# A minibinder against RNA polymerase subunit Rpo6

The starting design was a 92-residue minibinder whose strands and helix lay around one helix of its target, DNA-directed RNA polymerase subunit Rpo6 from the TACK group of archaea. All structures and outcomes here are model predictions, untested by experiment.

Target sequence: MLSTYDSPSSSSDVRSSTSKILIGPPRLTSYEKARIVGARALQIALGAPILINVESEKFSSIDIAIMELESGVLPLTIRRVKPDGSWQDIPLSWLIGGIKRFKY

Starting binder: MVVVETEEIKAPGRSLTVTIKVDPKGDTVTIIIKDIRKKKTPDGGEVKKEDAIEVSFNNKGITEKLIRKAYKEVFDFFRKVFFKRYANDEDD

A model of the two together, with the target as the first chain:
């Protein structure tokens, strides 16, 4: 039996749920966070229901979108594309780890 | 009839487009953000990095006035975050 599919592993403790990611790092990048927040803020500004329990009049659409991202409630899939045109759709839930604060 | 509004922010080697599509027949609102930038590689080449997000939701009564208001609320965020230079802006 061939054993070509296992690479020698360092003692990394990265969770195995990110091993499915074929393009890009096993976390949200700063650019991806910004795109998600901007897109969600536009949805909220256009009347989309808010997915968290907040007094919405105290917060901007941007603030609410940040809180939703940090709470992990956004049902989004992101697309990562290589320069050669190949791509992967990645559920946001695979990339939400350790998001404590998004500053802009 | 589909209402399509697009805003673009350009800088040298980078562009961001934000499109809002409203299909009043299906009550569907679609938001598309495309982020295109050029990046030099260590071997002296240059690559085009193109990333996008598309989101949709249903809502009735979306007007051109509401679309312009939504762009205005979020536009400063796009300019501030997408074009600010950070020490770690290449963490993808």
């Amino acid at each position: 039996m061939l054993s070509t599919y296992d690479s020698p592993s360092s003692s990394s403790d990265v969770r195995s749920s990110t091993s499915k990611i074929l393009i890009g790092p096993p976390r949200l990048t700063s650019y991806e966070k910004a795109r998600i927040v901007g897109a969600r803020a536009l949805q909220i500004a256009l009347g989309a229901p808010i997915l968290i329990n907040v007094e919405s009049e105290k917060f901007s659409s941007i603030d609410i979108a940040i809180m939703e991202l940090e709470s992990g409630v956004l049902p989004l899939t992101i697309r990562r594309v290589k320069p050669d045109g190949s791509w992967q759709d990645i559920p946001l839930s695979w990339l939400i780890g350790g998001i404590k604060r998004f500053k802009y | 009839m589909v209402v399509v509004e697009t805003e673009e922010i350009k800088a040298p080697g980078r562009s961001l487009t934000v499109t809002i599509k409203v299909d009043p027949k299906g009550d569907t609102v679609t938001i598309i953000i495309k982020d295109i930038r050029k990046k030099k590689t260590p071997d002296g080449g240059e690559v085009k990095k193109e990333d996008a997000i598309e989101v949709s939701f249903n809502n009735k009564g979306i007007t051109e006035k509401l679309i312009r208001k939504a762009y205005k609320e979020v536009f400063d965020f796009f300019r501030k975050v997408f074009f600010k230079r950070y020490a770690n802006d290449e963490d993808d």

The target helix presented Y31 and R35 at one end, small G38 and A39 in the middle, and L42, Q43 and L46 at the other end. Each trial made one change to the best design so far.

## The two ends of the target helix

Trial 1: under L66→M, in the binder's helix, predicted binding was unaffected. Leucine had packed against target L46, whereas methionine only grazed it, so a looser hydrophobic contact seemed acceptable.

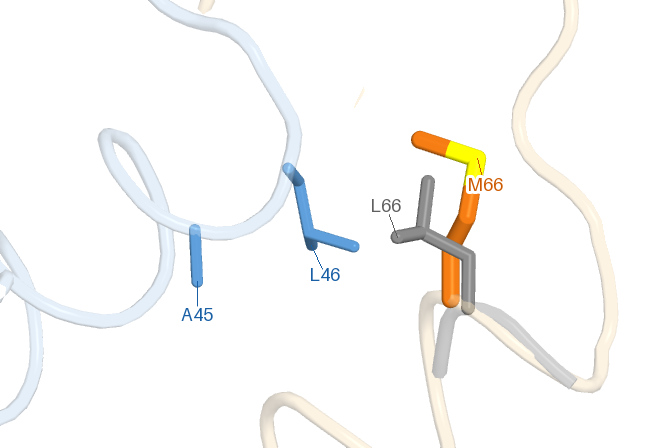
L66→M beside target A45 and L46, with the old side chain gray, the new one orange and target residues blue. Only one of the repeated predictions is pictured each time, with dashes for its possible hydrogen bonds; the text counts only contacts that most of the models share.

Trial 2: when introduced into the fourth strand, F57→S had no appreciable effect on predicted binding. The ring had covered target Q43, L46 and A48, and serine reached only Q43. New contacts from binder N59 to Q43 and L46 may have compensated.

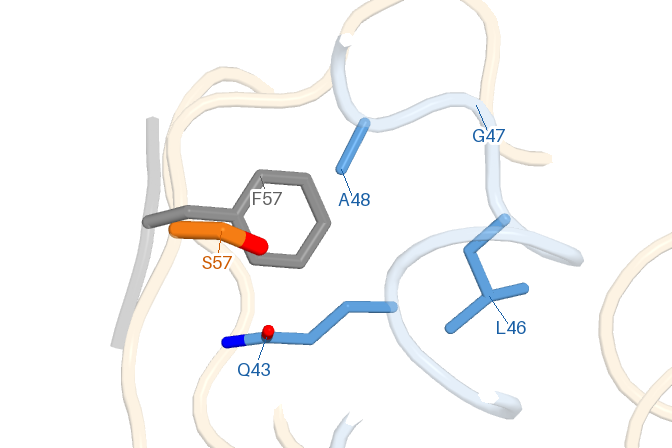
F57→S with target Q43, L46, G47 and A48.

Trial 3: variant R14→I, in the second strand, was predicted to enhance affinity and was carried forward. Both side chains packed against target Y31, and binder D35 now also packed against target R35. Isoleucine probably suited the aromatic ring while removing a positive charge from that arginine's neighborhood.

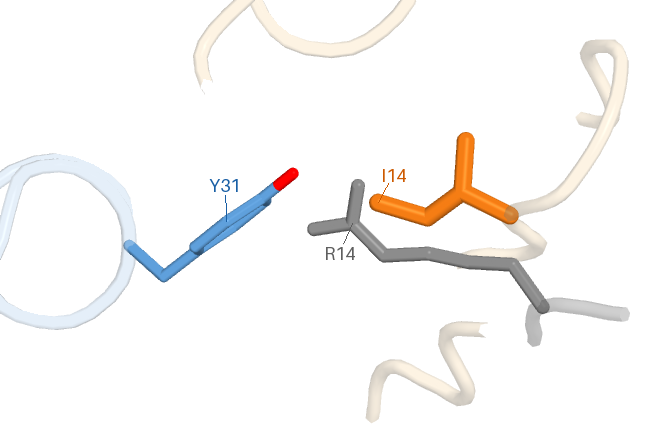
R14→I with target Y31.

Trial 4: under F57→K, predicted binding was far worse. Where phenylalanine had lain across target Q43, L46 and A48, the lysine variant could not be placed reliably. Since serine was tolerated, the likely problem was a long, charged side chain beside a largely nonpolar patch.

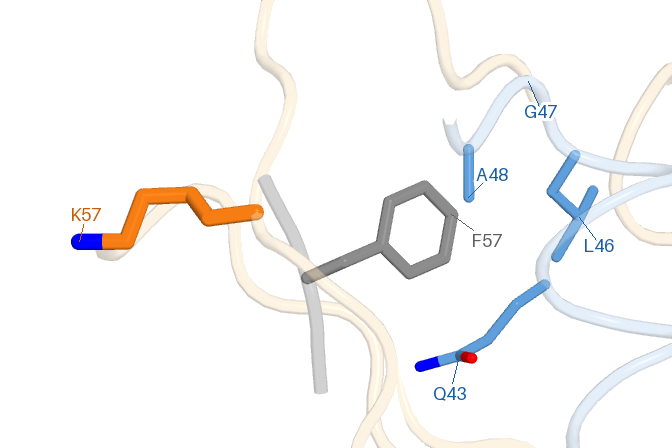
F57→K laid onto the earlier design's pose, with target Q43, L46, G47 and A48.

## The middle of the helix and its flanks

Trial 5: introducing V18→Y into the second strand severely impaired predicted binding. Valine had just brushed target L42, and the variant had no trustworthy binding orientation. A bulky, polar-tipped ring may not have fitted there.

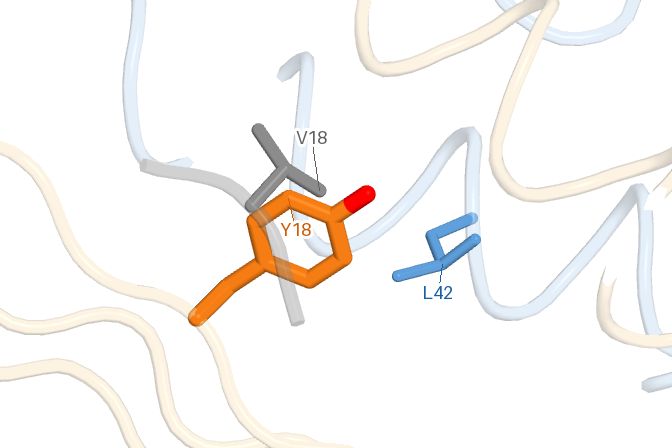
V18→Y with target L42.

Trial 6: variant D35→L, in the third strand, was predicted to lower affinity sharply. The binder's aspartate had packed against target R35 and formed a salt bridge with it, while leucine touched target Y31 instead. The new nonpolar contact apparently could not replace the charge pair.

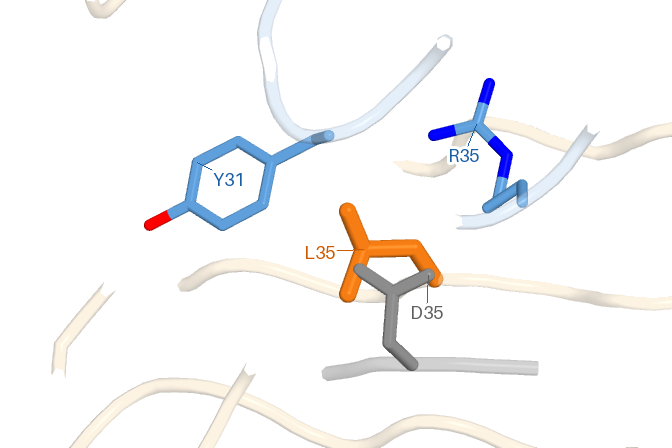
D35→L with target Y31 and R35.

Trial 7: under Y86→L, in the binder's helix, modelled binding was about the same. Tyrosine had rested on target S30 and Y31. Leucine lost S30 but kept Y31 and added a backbone hydrogen bond to it, suggesting that the ring was dispensable.

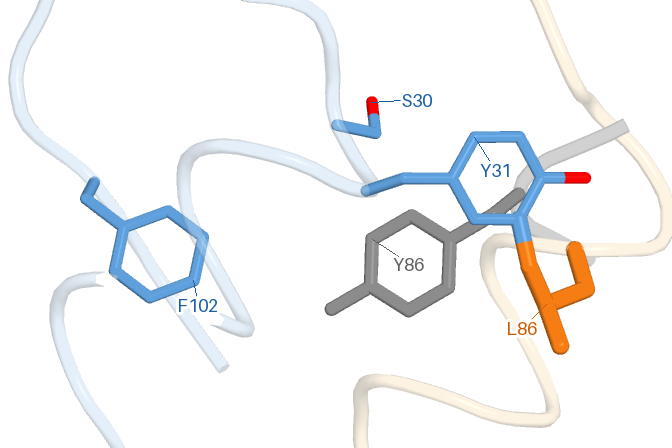
Y86→L with target S30, Y31 and F102.

Trial 8: in the third strand, I33→T greatly weakened predicted binding. Isoleucine had covered target G38 and A39, whereas threonine touched R35 and A39, and binder I53 and V55 both lost A39. Glycine and alanine leave a shallow, nonpolar surface, which a smaller side chain carrying a hydroxyl probably filled poorly.

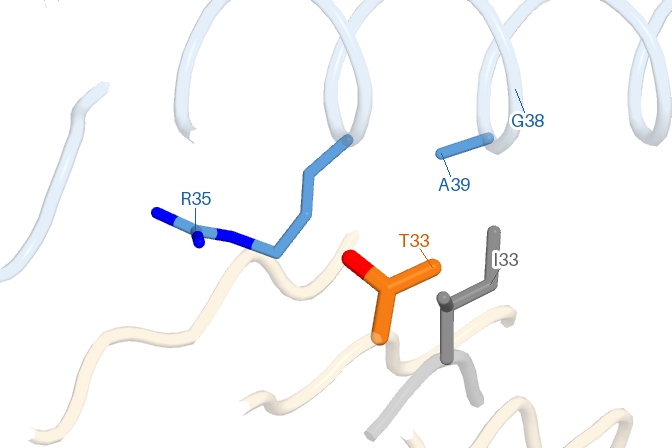
I33→T with target R35, G38 and A39.

Trial 9: variant N59→Q, in a binder loop, was expected to preserve affinity. Asparagine's hydrogen bond to the backbone of target L46 gave way to packing against G47, apparently an even trade.

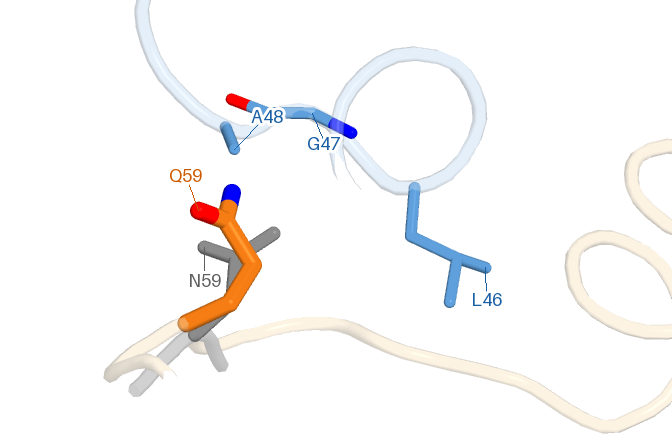
N59→Q with target L46, G47 and A48.

## Around target Y31 and R35

Trial 10: under R85→L, in the binder's helix, predicted binding was better, and the change joined R14→I in the best design so far. Arginine had made no lasting contact, but leucine settled against target S30 and Y31. Target R35 also gained a salt bridge from binder D51 and packing from F82, though a few contacts were lost elsewhere. As in trial 3, swapping a positive charge for a hydrophobic side chain seemed to suit this end.

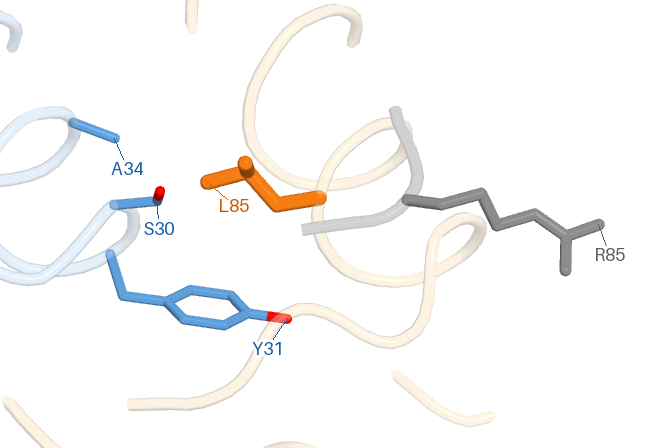
R85→L with target S30, Y31 and A34.

Trial 11: when placed in the fourth strand, D51→Y impaired predicted binding. Tyrosine still packed against target R35 but could not keep aspartate's salt bridge. Binder D92 formed one instead, which may explain why the setback was milder than with D35→L.

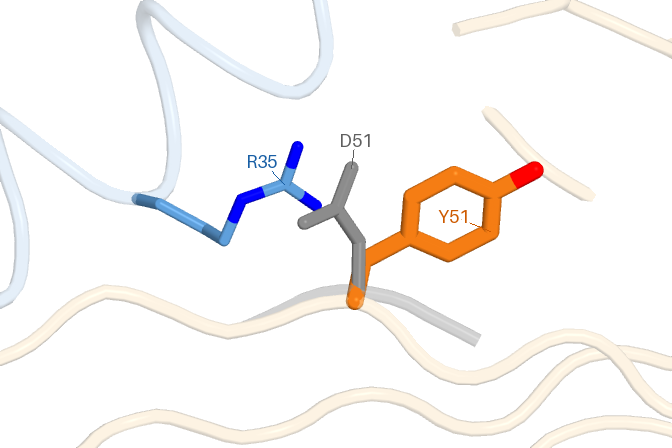
D51→Y with target R35.

## From target A39 to L46 and the opposite flank

Trial 12: variant I31→S, in the third strand, had much lower predicted affinity. The binder's isoleucine had spanned target A39, L42 and Q43, while serine reached only L42. Binder E73 and V74 also lost their contacts with target S61 and I62, suggesting that shrinking this central side chain loosened the wider fit.

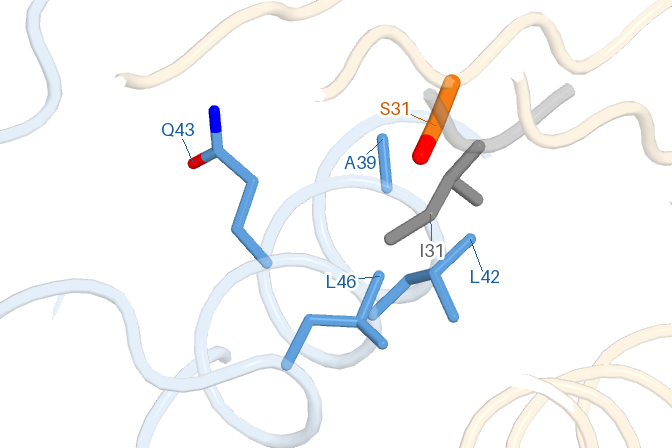
I31→S with target A39, L42, Q43 and L46.

Trial 13: under N59→K, predicted binding was essentially unchanged. The hydrogen bond to the backbone of target L46 disappeared again, and lysine only skimmed L46 and G47. With glutamine also tolerated, that bond appeared to contribute little.

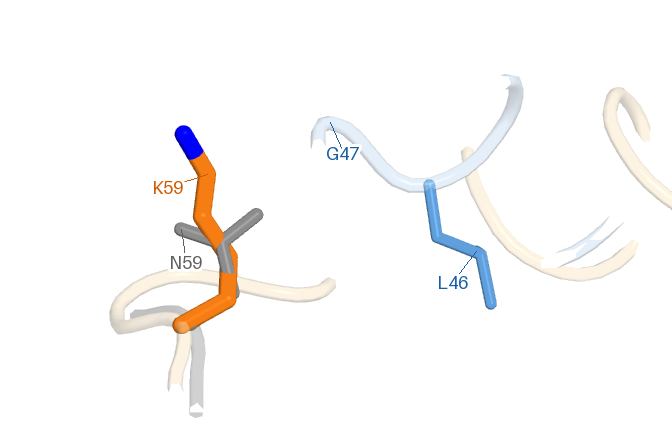
N59→K with target L46 and G47.

Trial 14: introducing V81→P into the binder's helix badly impaired predicted binding. Valine had packed against target Y104, while proline made no consistent contact, and the salt bridge from binder D51 to target R35 was lost too. Proline lacks the backbone NH that a helix uses for hydrogen bonding, so it may have distorted this stretch.

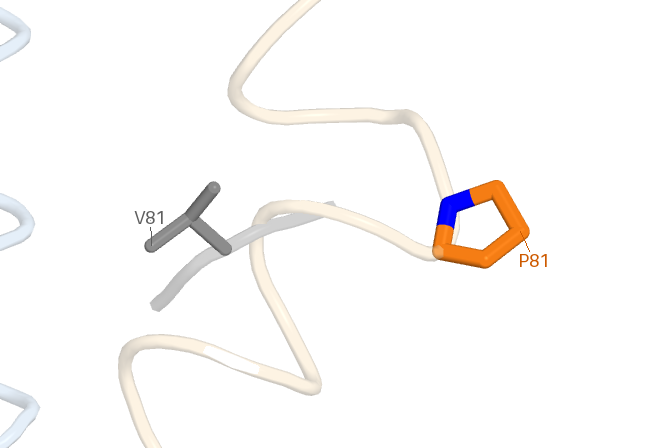
V81→P, with the old binder laid onto the new pose and no target residue close enough to draw.

Trial 15: variant I67→S, in the same helix, was predicted to lower affinity greatly. Isoleucine had only grazed target L46, and serine held no contact. The binder shifted, losing S56's backbone hydrogen bond to target Q43 and the packing of A70 and F78 against target L46 and L42, respectively. So light a contact hardly explains this, and isoleucine may instead have supported the binder's own core.

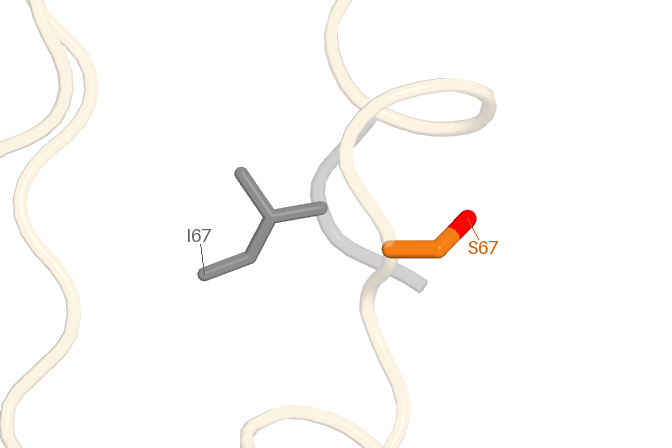
I67→S, with the old binder laid onto the new pose and no target residue near enough to show.

Trial 16: under V18→L, computed binding stayed about level. Valine's faint contact with target L42 vanished, as did some packing by binder I33, V55 and F78. Set beside the tyrosine result, this suggested that the position accepted modest aliphatic side chains without needing to touch the target.

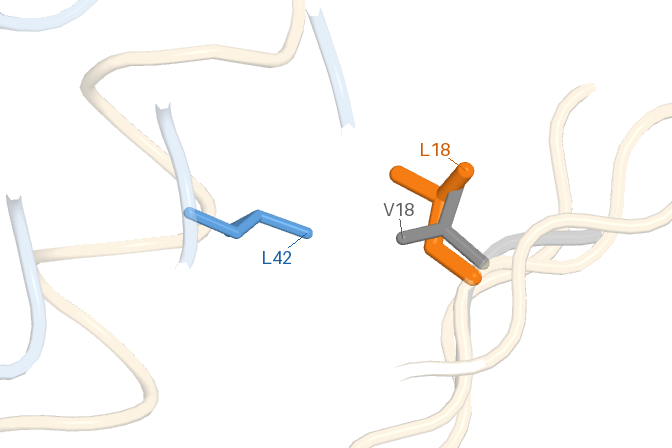
V18→L with target L42.

Trial 17: in the binder's loop, I62→V had no clear effect on predicted binding. The shorter side chain drew back to a light touch on target L46, while binder D92 gained a hydrogen bond to target T29 and a salt bridge with R35. As at binder position 66, looser packing on L46 seemed tolerable.

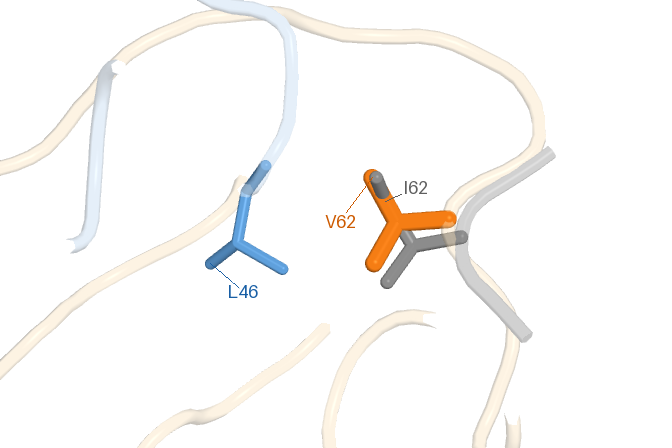
Binder I62→V with target L46.

## The whole interface

The best design overall carried R14→I and R85→L. It was predicted to bind far better than the start, with a confidently modelled interface.

Final binder: MVVVETEEIKAPGISLTVTIKVDPKGDTVTIIIKDIRKKKTPDGGEVKKEDAIEVSFNNKGITEKLIRKAYKEVFDFFRKVFFKLYANDEDD

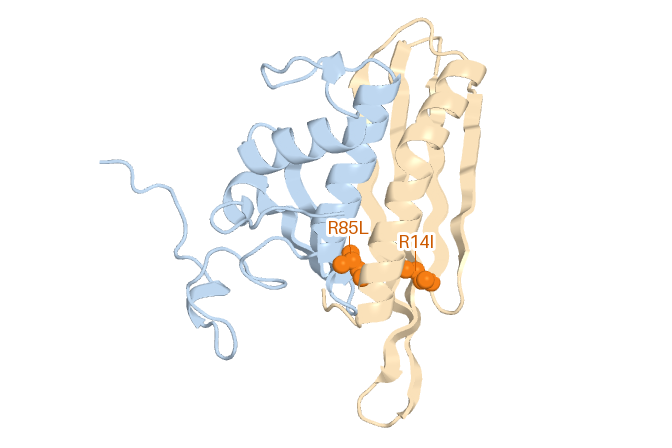
The final complex, with the target pale blue, the binder pale orange and the side chains that differ from the start as orange spheres.

The predictions favor a hydrophobic center, with binder I31 and I33 covering target G38, A39, L42 and Q43. Small polar replacements should be avoided at both. Binder V74, F77 and F78 completed this surface, with F77 reaching target F102 and Y104, but those positions were never varied.

At the Y31 and R35 end of the target, the predictions favor aspartates at binder positions 35 and 51 to pair with the target's arginine, and aliphatic side chains over arginine at binder positions 14 and 85.

Around target L46 the models were more permissive, accepting serine at binder position 57, glutamine or lysine at 59, valine at 62 and methionine at 66, though none improved predicted binding. They argue against lysine at binder position 57, and against changes that may disturb the binder's own shape: tyrosine at 18, serine at 67 and proline at 81.